The target was the Halobacterial output domain-containing protein from Halobacteria, possibly a single domain of it.

Target sequence: MGTRVHLDDWDAVREQLRRFGESGDVTADGERIRVEFGSAHVDVSRTGRVSTGMPLHDFEQDEPVDLVVDHESGSLTVEGDDVSYTFRRPGG

Starting minibinder sequence: SRLKRELKVLKKGAELLNKKKGIKIKIDEDSEEEAKEYGKAAEEELKQVKEILKKNGIDLKELEQ

Structure prediction before any mutation:
């Protein structure tokens, strides 16, 4: 079970991503948050852009979406009308 | 190698998806050595990419030929 936040709720997004990234490196300013776990990363902007990087692929979504953050499983899911994409935190 | 062929097919599929507004996937076929180091995690990564492509109407079997 995860916590669902909408990208329009920037304070909620910040809280969830900082917690999600505690095992990694979190870089943030007022416009974007980046979480890195070695060769993997998640980058979320206040404008609603979500991008991820993994060893074999990068993913990017420019339209407003929901994020579902499950700290127990170490997953962050980007949900839009045409996509459900899950980023899994290395190491759990 | 089988992985390299699979990455090439997925790259073609991702390029077709990228013409769809708002969703972009980029495949790095040159990262196969790094992928071997990741093993099972790499397979799960590619499985999700395949599922997204299929859900958006891209027929990967047609691209293999």
């Amino acid at each position: 079970m995860g916590t669902r936040v909408h990208l329009d709720d920037w304070d909620a997004v910040r809280e969830q991503l900082r917690r999600f990234g505690e095992s990694g490196d979190v870089t943030a300013d007022g416009e974007r948050i980046r979480v890195e776990f070695g060769s993997a990363h998640v980058d979320v902007s206040r404008t609603g852009r979500v991008s991820t990087g993994m060893p074999l692929h990068d993913f990017e979504q420019d339209e407003p979406v929901d994020l579902v953050v499950d700290h127990e499983s170490g997953s962050l899911t980007v949900e839009g009308d045409d996509v459900s994409y899950t980023f899994r935190r290395p190491g759990g | 190698s089988r992985l390299k062929r699979e990455l090439k097919v997925l790259k073609k599929g991702a390029e077709l998806l990228n013409k769809k507004k708002g969703i972009k996937i980029k495949i790095d076929e040159d990262s196969e050595e790094e992928a071997k180091e990741y093993g099972k995690a790499a397979e799960e990564e590619l499985k999700q990419v395949k599922e997204i492509l299929k859900k958006n109407g891209i027929d990967l079997k047609e691209l293999e030929q």

All structures and binding effects below were predicted rather than measured, and experiments might tell a different story.

Given E45K, the mutant was expected to fall far short of the starting design in binding the target. Glu45, in the binder's third helix, had rested against target Met54, Leu56 and His57, hydrogen bonding to the backbone of Leu56 and His57 and to the His57 side chain. With lysine there, the binder could not be placed reliably. A carboxylate can accept hydrogen bonds from backbone amides and lysine cannot, which probably contributed. The starting sequence remained the working design.

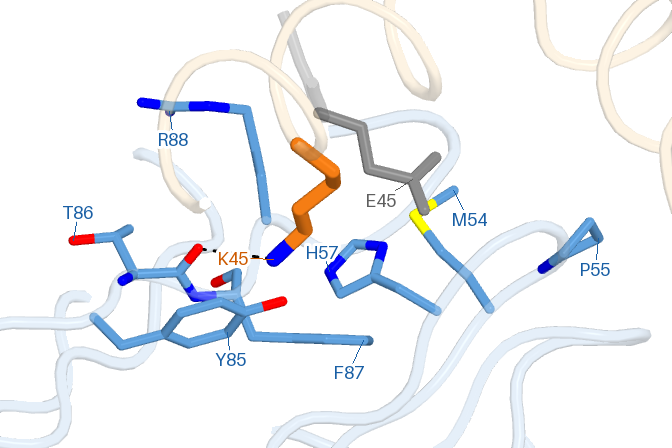
E45K near target Met54, Pro55 and His57, with the old side chain in gray, the new one in orange and target residues in blue. Throughout, dashed lines are the polar contacts of just the one model drawn; the text follows the consensus of the predictions, so the two can differ.

Introducing K24Y+E45W into the binder decreased its predicted affinity. Lys24, on the binder's strand, had paired with target Glu60 through the backbone, something tyrosine could in principle also do. Tryptophan, however, could not reproduce the hydrogen bonding of binder Glu45. That made E45W the likelier cause, but the mutations came together and yielded no trustworthy complex to inspect. Neither was kept.

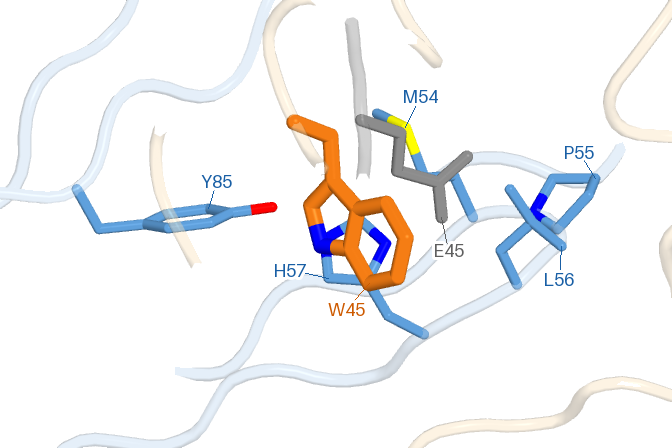
E45W with target Met54, Pro55, Leu56, His57 and Tyr85.

The modeled complex suggested that I25N+E34L loosened binding relative to the working design. On the binder's strand, Ile25 had grazed target His57, Asp58 and Phe59, and Asn25 was similarly loose beside Asp58, Phe59 and Tyr85. In the second helix, Leu34 only brushed target Pro55, against which Glu34 had packed. Binder Lys21 gained a salt bridge to target Glu63, while binder Gln48 let go of target Tyr85 and Thr86. A polar amide may have suited the aromatic surroundings poorly, though either mutation could have been responsible.

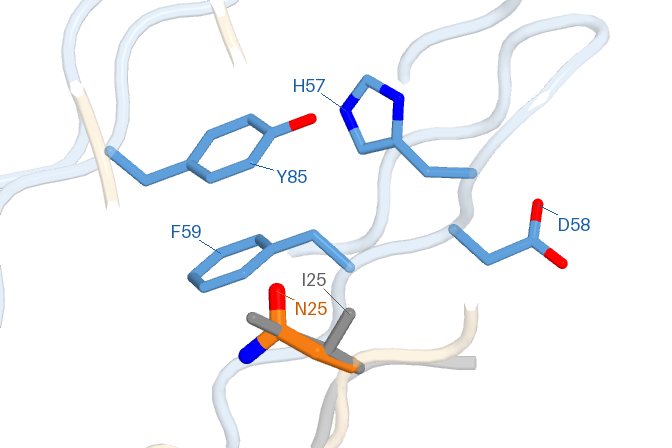
I25N beside target His57, Asp58, Phe59 and Tyr85.

The short version for I27Y: likely worse binding than the working design. Ile27 on the binder's strand had made only glancing contact with target Leu56 and His57, and tyrosine pressed against both. However, binder Asp28 lost its backbone pairing with target Leu56, and binder Glu45 lost its hydrogen bond to the target His57 backbone. The larger ring seemed to buy packing at the expense of well-aligned hydrogen bonds.

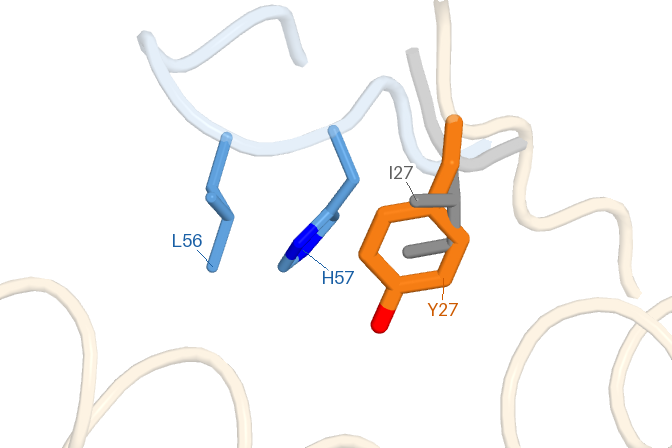
I27Y next to target Leu56 and His57.

My read on A35Y: probably a loss in predicted affinity. Ala35, in the binder's second helix, already sat against target Leu56, and tyrosine found no further partner. Along the binder's strand, Ile25 gained contact with target His57, but Ile23 left target Asp82 and the adjoining Gly22 lost its backbone bond to target Asp62. The added bulk may have shifted the binder enough to loosen that end. The working design stayed as it was.

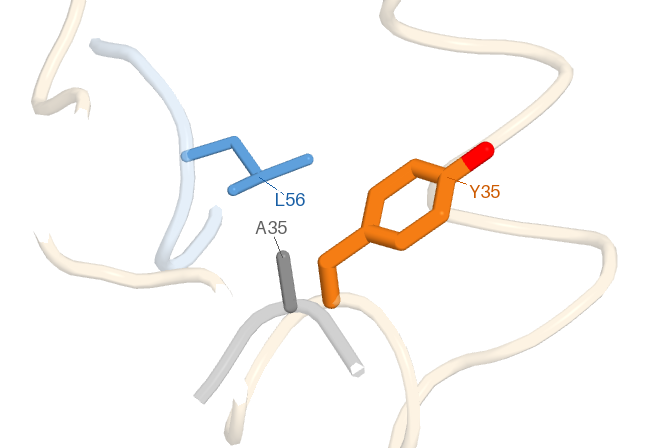
A35Y next to target Leu56.

Introducing I23T+Q48N was predicted to raise binding to the target. On the binder's strand, Ile23 had leaned on target Asp82, whereas Thr23 hydrogen bonded to target Gln61 and touched Val83. In the third helix, Asn48 preserved the bond Gln48 had made to the target Thr86 backbone, and traded packing on target Tyr85 and Thr86 for packing and a hydrogen bond with Arg88. Binder Leu17, Ile25 and Lys55 also reached target Val83, Phe59 and Ser84, respectively. Both smaller side chains appeared to find suitable polar partners, so neither could be credited alone. This mutant became the working design.

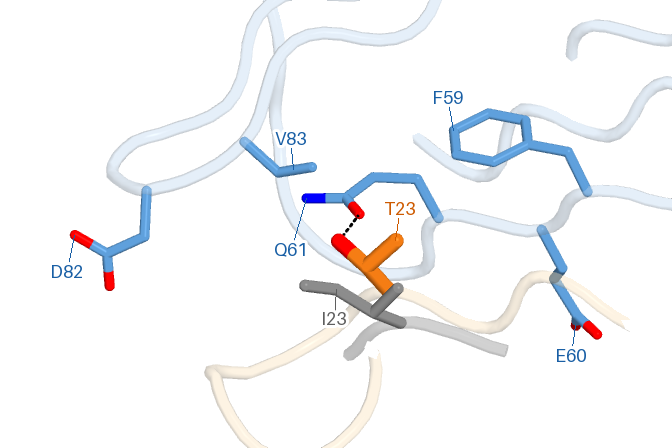
I23T among target Phe59, Glu60, Gln61, Asp82 and Val83.

Given E45L, the mutant was expected to bind far more weakly than the new working design. Binder Glu45 had still been hydrogen bonded to target Leu56 and His57, and with leucine no dependable binding arrangement emerged. Leucine is roughly the size of glutamate but has no polar group, which suggested that filling the space was not enough.

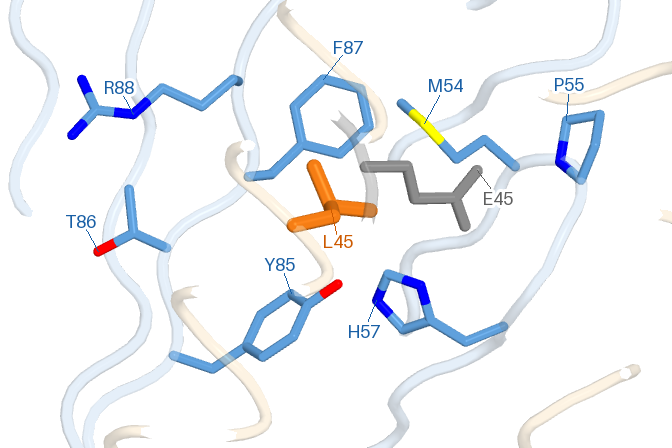
E45L near target Met54, Pro55, His57 and Tyr85.

Introducing D28H+S31A into the binder increased its computed affinity. Asp28, in the loop after the binder's strand, had offered only a backbone bond to target Leu56. His28 retained it, lay against target Leu56 and His57, and hydrogen bonded to Asp58 and the Pro55 backbone. Binder Ala31, in the second helix, skimmed target Pro55 and Leu56 much as serine had, and binder Lys20 stopped packing against target Asp82. The contacts pointed to histidine, which also removed a negative charge near target Asp58, but no mutant separated the two mutations. Both were carried forward.

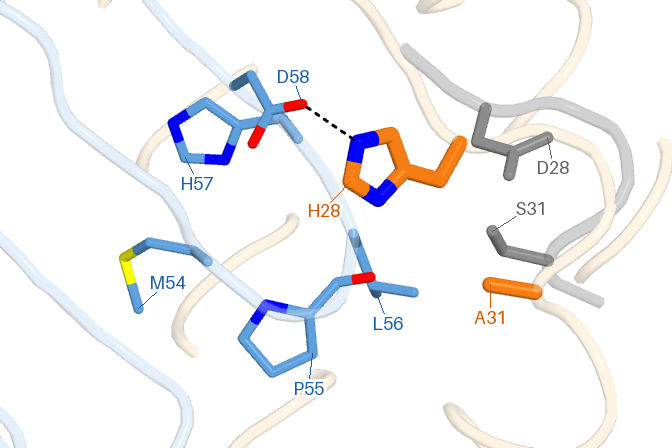
D28H+S31A with target Pro55, Leu56, His57 and Asp58.

The modeled complex suggested that T23V did not appreciably change binding. Valine, similar in shape to threonine, maintained this strand position's contact with target Val83 but had no hydroxyl to bond with target Gln61. That hydrogen bond therefore seemed dispensable, and a small branched side chain may have been sufficient. The working design kept Thr23.

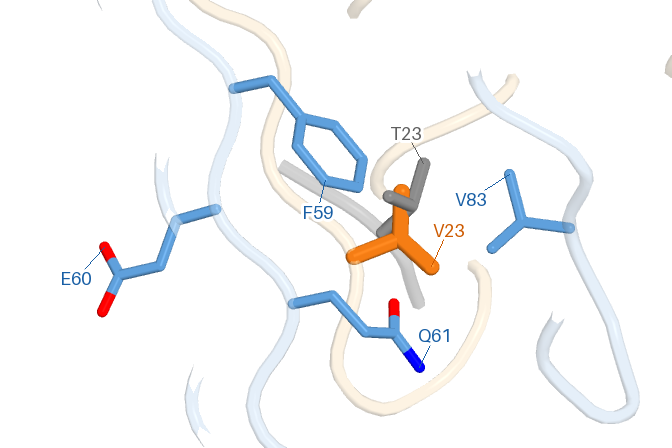
T23V beside target Phe59, Glu60, Gln61 and Val83.

The short version for K11E: likely better binding, as modeled. Position 11, in the binder's first helix, made no lasting contact with the target as either residue. Elsewhere, binder Ile25 moved from target Phe59 to Tyr85, and binder His28 and Ala31 settled against target Asp58 and Leu56, respectively. Reversing a charge in this lysine-rich helix might have eased repulsion within the binder, but the contacts gave no direct explanation. Glu11 joined the working design.

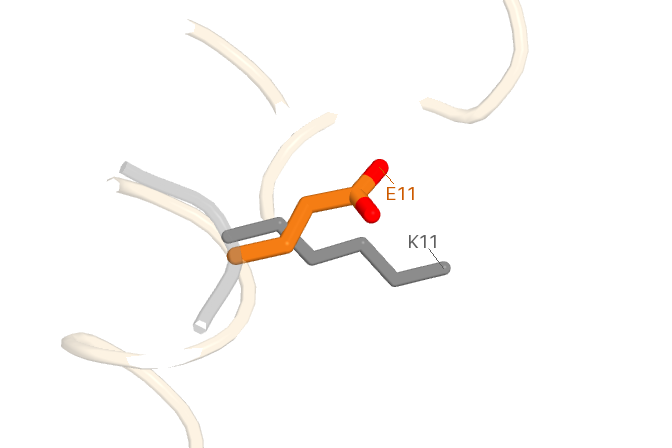
K11E on the binder, with no target residue near enough to draw.

My read on E45D: probably a loss in computed affinity. Binder Asp45 made the same hydrogen bonds to target Leu56 and His57 as glutamate had, but no longer packed against His57. Binder Ala31 and Ala35 also came away from target Leu56. With the charge preserved, the likely problem was reach: a side chain shorter by a methylene may have forced the binder to shift to make those bonds. Glu45 stayed.

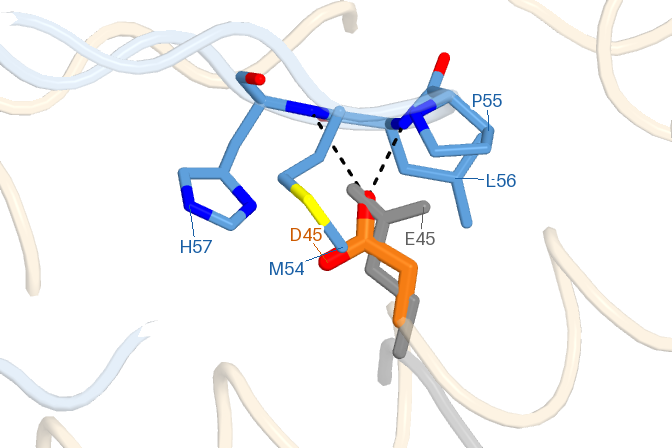
E45D with target Met54, Pro55, Leu56 and His57.

Introducing E37K was predicted to raise binding above that of the working design. Neither glutamate nor lysine at this position in the binder's second helix touched the target consistently, and no contacts changed elsewhere, so the interface did not explain the gain. A longer-range attraction to the acidic target was one possibility, although K11E had helped while moving the charge the opposite way. Lys37 was carried forward.

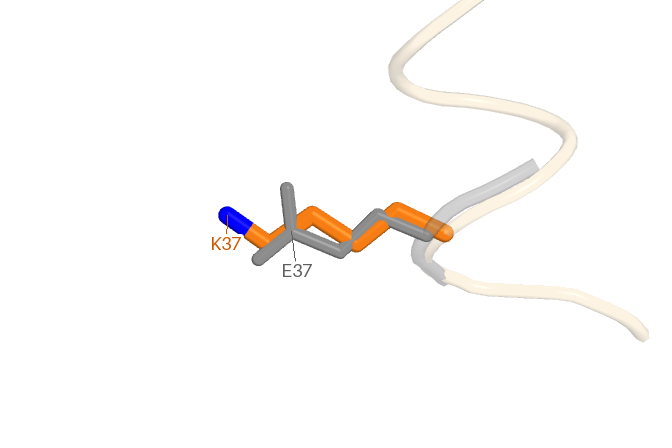
E37K on the binder, with no target residue within drawing distance.

Given E45Y+E51D, the mutant was expected to fall far short of the working design in binding. Binder Tyr45 lay against target Pro55 and Leu56 but made none of glutamate's hydrogen bonds. Farther along the third helix, Glu51 had formed a salt bridge with target Arg88, which the shorter Asp51 did not sustain. Binder His28 and Glu34 found new bonds to the target backbone, apparently without making up the difference. Both mutations removed polar interactions, so their shares of the loss were uncertain.

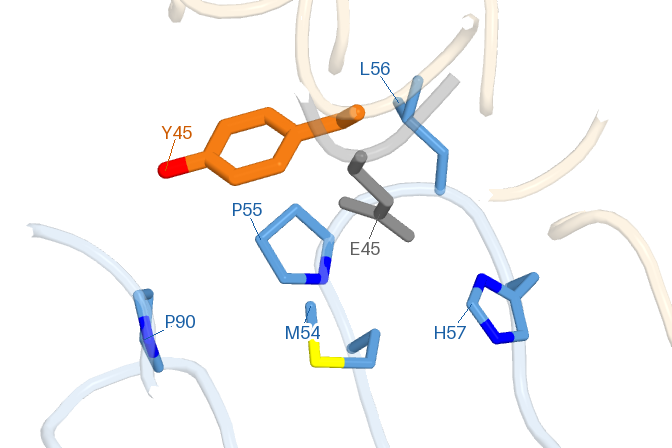
E45Y near target Met54, Pro55, Leu56, His57 and Pro90.

Introducing I27V into the binder decreased its modeled affinity. Valine, like isoleucine, sat just at the edge of target Leu56 and His57, and no change in contacts accounted for the drop. Since tyrosine had also fared worse at this strand position, isoleucine may have been the size that best supported the binder's own core behind the interface. Ile27 was retained.

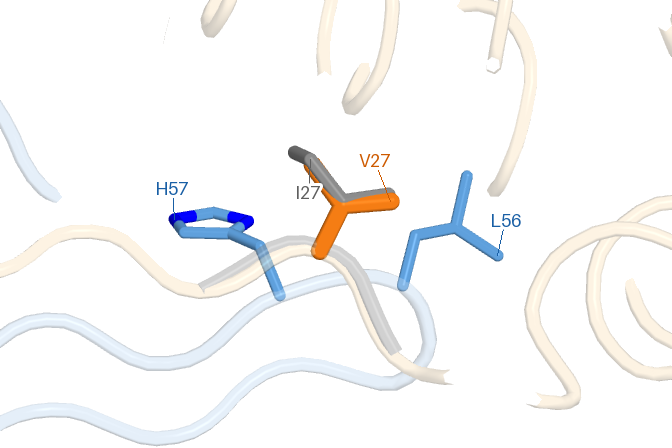
I27V next to target Leu56 and His57.

The modeled complex suggested that Y38W+E45L greatly loosened binding compared with the working design. In the binder's second helix, Tyr38 had covered target Ser39 and Pro55, while Trp38 spread across Ala40, Met54, Pro55 and Pro90. Binder Leu45 touched only target Met54, with no hydrogen bonds, and binder Asn48 lost its hold on target Arg88. E45L alone had already been very damaging, so it probably dominated here. The broader aromatic contact did not rescue it, and the effect of tryptophan by itself remained unknown.

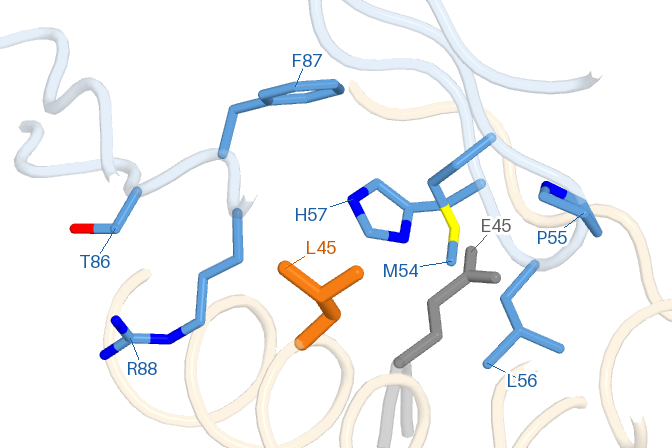
E45L among target Met54, Pro55, Leu56, His57 and Arg88.

The short version for A35Q+N48M: likely worse binding, by prediction. In the binder's second helix, Gln35 only grazed target Leu56, where alanine had fitted closely. In the third, Met48 lay against target Met54, Phe87 and Arg88 but gave up asparagine's hydrogen bonds to Arg88 and the Thr86 backbone. Binder Glu34 and Glu45 gained contact with target Pro55. Either the poorer fit at 35 or the lost polar bonds at 48 could have outweighed the new packing, and neither mutation was kept.

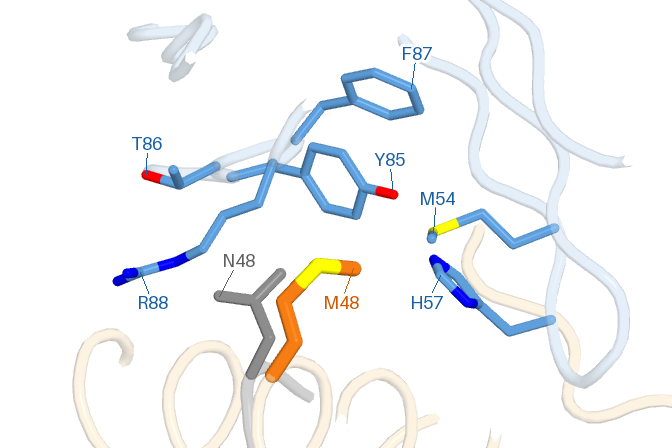
N48M beside target Met54, Thr86, Phe87 and Arg88.

My read on V49L: probably no real difference in predicted affinity. Leucine in the binder's third helix rested on target His57 just as valine had. Binder Leu17 replaced Thr23 against target Val83, and binder Glu45 picked up target Pro55. The position seemed to tolerate a somewhat larger aliphatic side chain without profiting from it, and Val49 stayed.

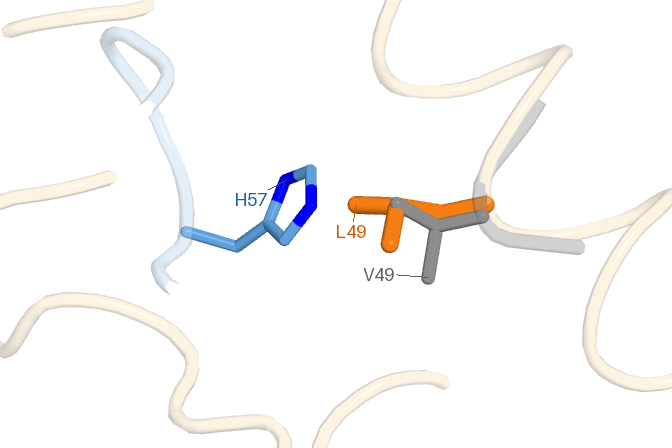
V49L next to target His57.

The best design overall carried K11E+I23T+D28H+S31A+E37K+Q48N. It was predicted to bind far better than the starting design, and its interface was modeled with confidence.

Final sequence: SRLKRELKVLEKGAELLNKKKGTKIKIHEDAEEEAKKYGKAAEEELKNVKEILKKNGIDLKELEQ

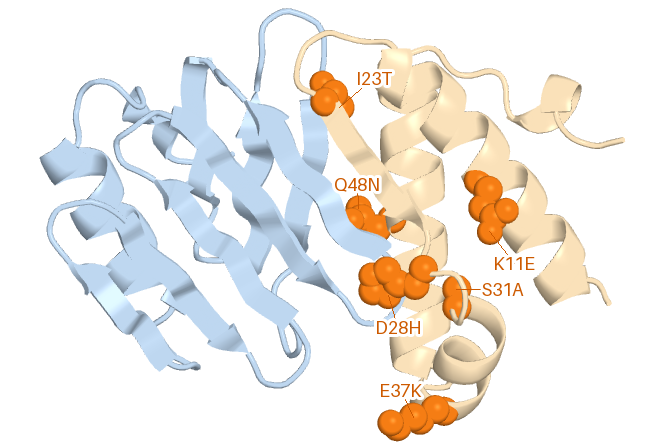
The whole final complex, with the target in pale blue, the binder in pale orange and the side chains that differ from the start as orange spheres.

Taken together, the predictions favored a binder built around the target stretch from Met54 to Asp62. Binder Gly22, Lys24, Lys26 and His28 paired through their backbones with target Asp62, Glu60, Asp58 and Leu56, respectively. The clearest side-chain preference was glutamate at binder position 45, whose carboxylate and length appeared matched to target Leu56 and His57. Every mutant that replaced it fared worse, even with aspartate. Around it, binder Ala31, Ala35, Ala42 and Leu46 enclosed target Leu56, and binder Tyr38 covered target Pro55. Histidine at 28, introduced with Ala31, added packing and hydrogen bonds in the same region.

Along the target's neighboring stretch, from Asp82 to Arg88, the favored binder combined a small branched residue at 23, threonine or valine, with a hydrogen-bonding asparagine at 48. It also retained Glu51 opposite target Arg88, and hydrophobic Ile25 and Ile52 against target Tyr85. Valine and leucine served about equally at binder position 49. Away from the interface, binder Glu11 and Lys37 were each favored for reasons that remained unclear.

The predictions argued against tyrosine or valine in place of binder Ile27 and against bulk at 35. Less certainly, because they came in paired mutations, they disfavored asparagine at 25, methionine at 48 and aspartate at 51. Extra packing repeatedly failed to pay when it came at the cost of hydrogen bonds to the target's backbone.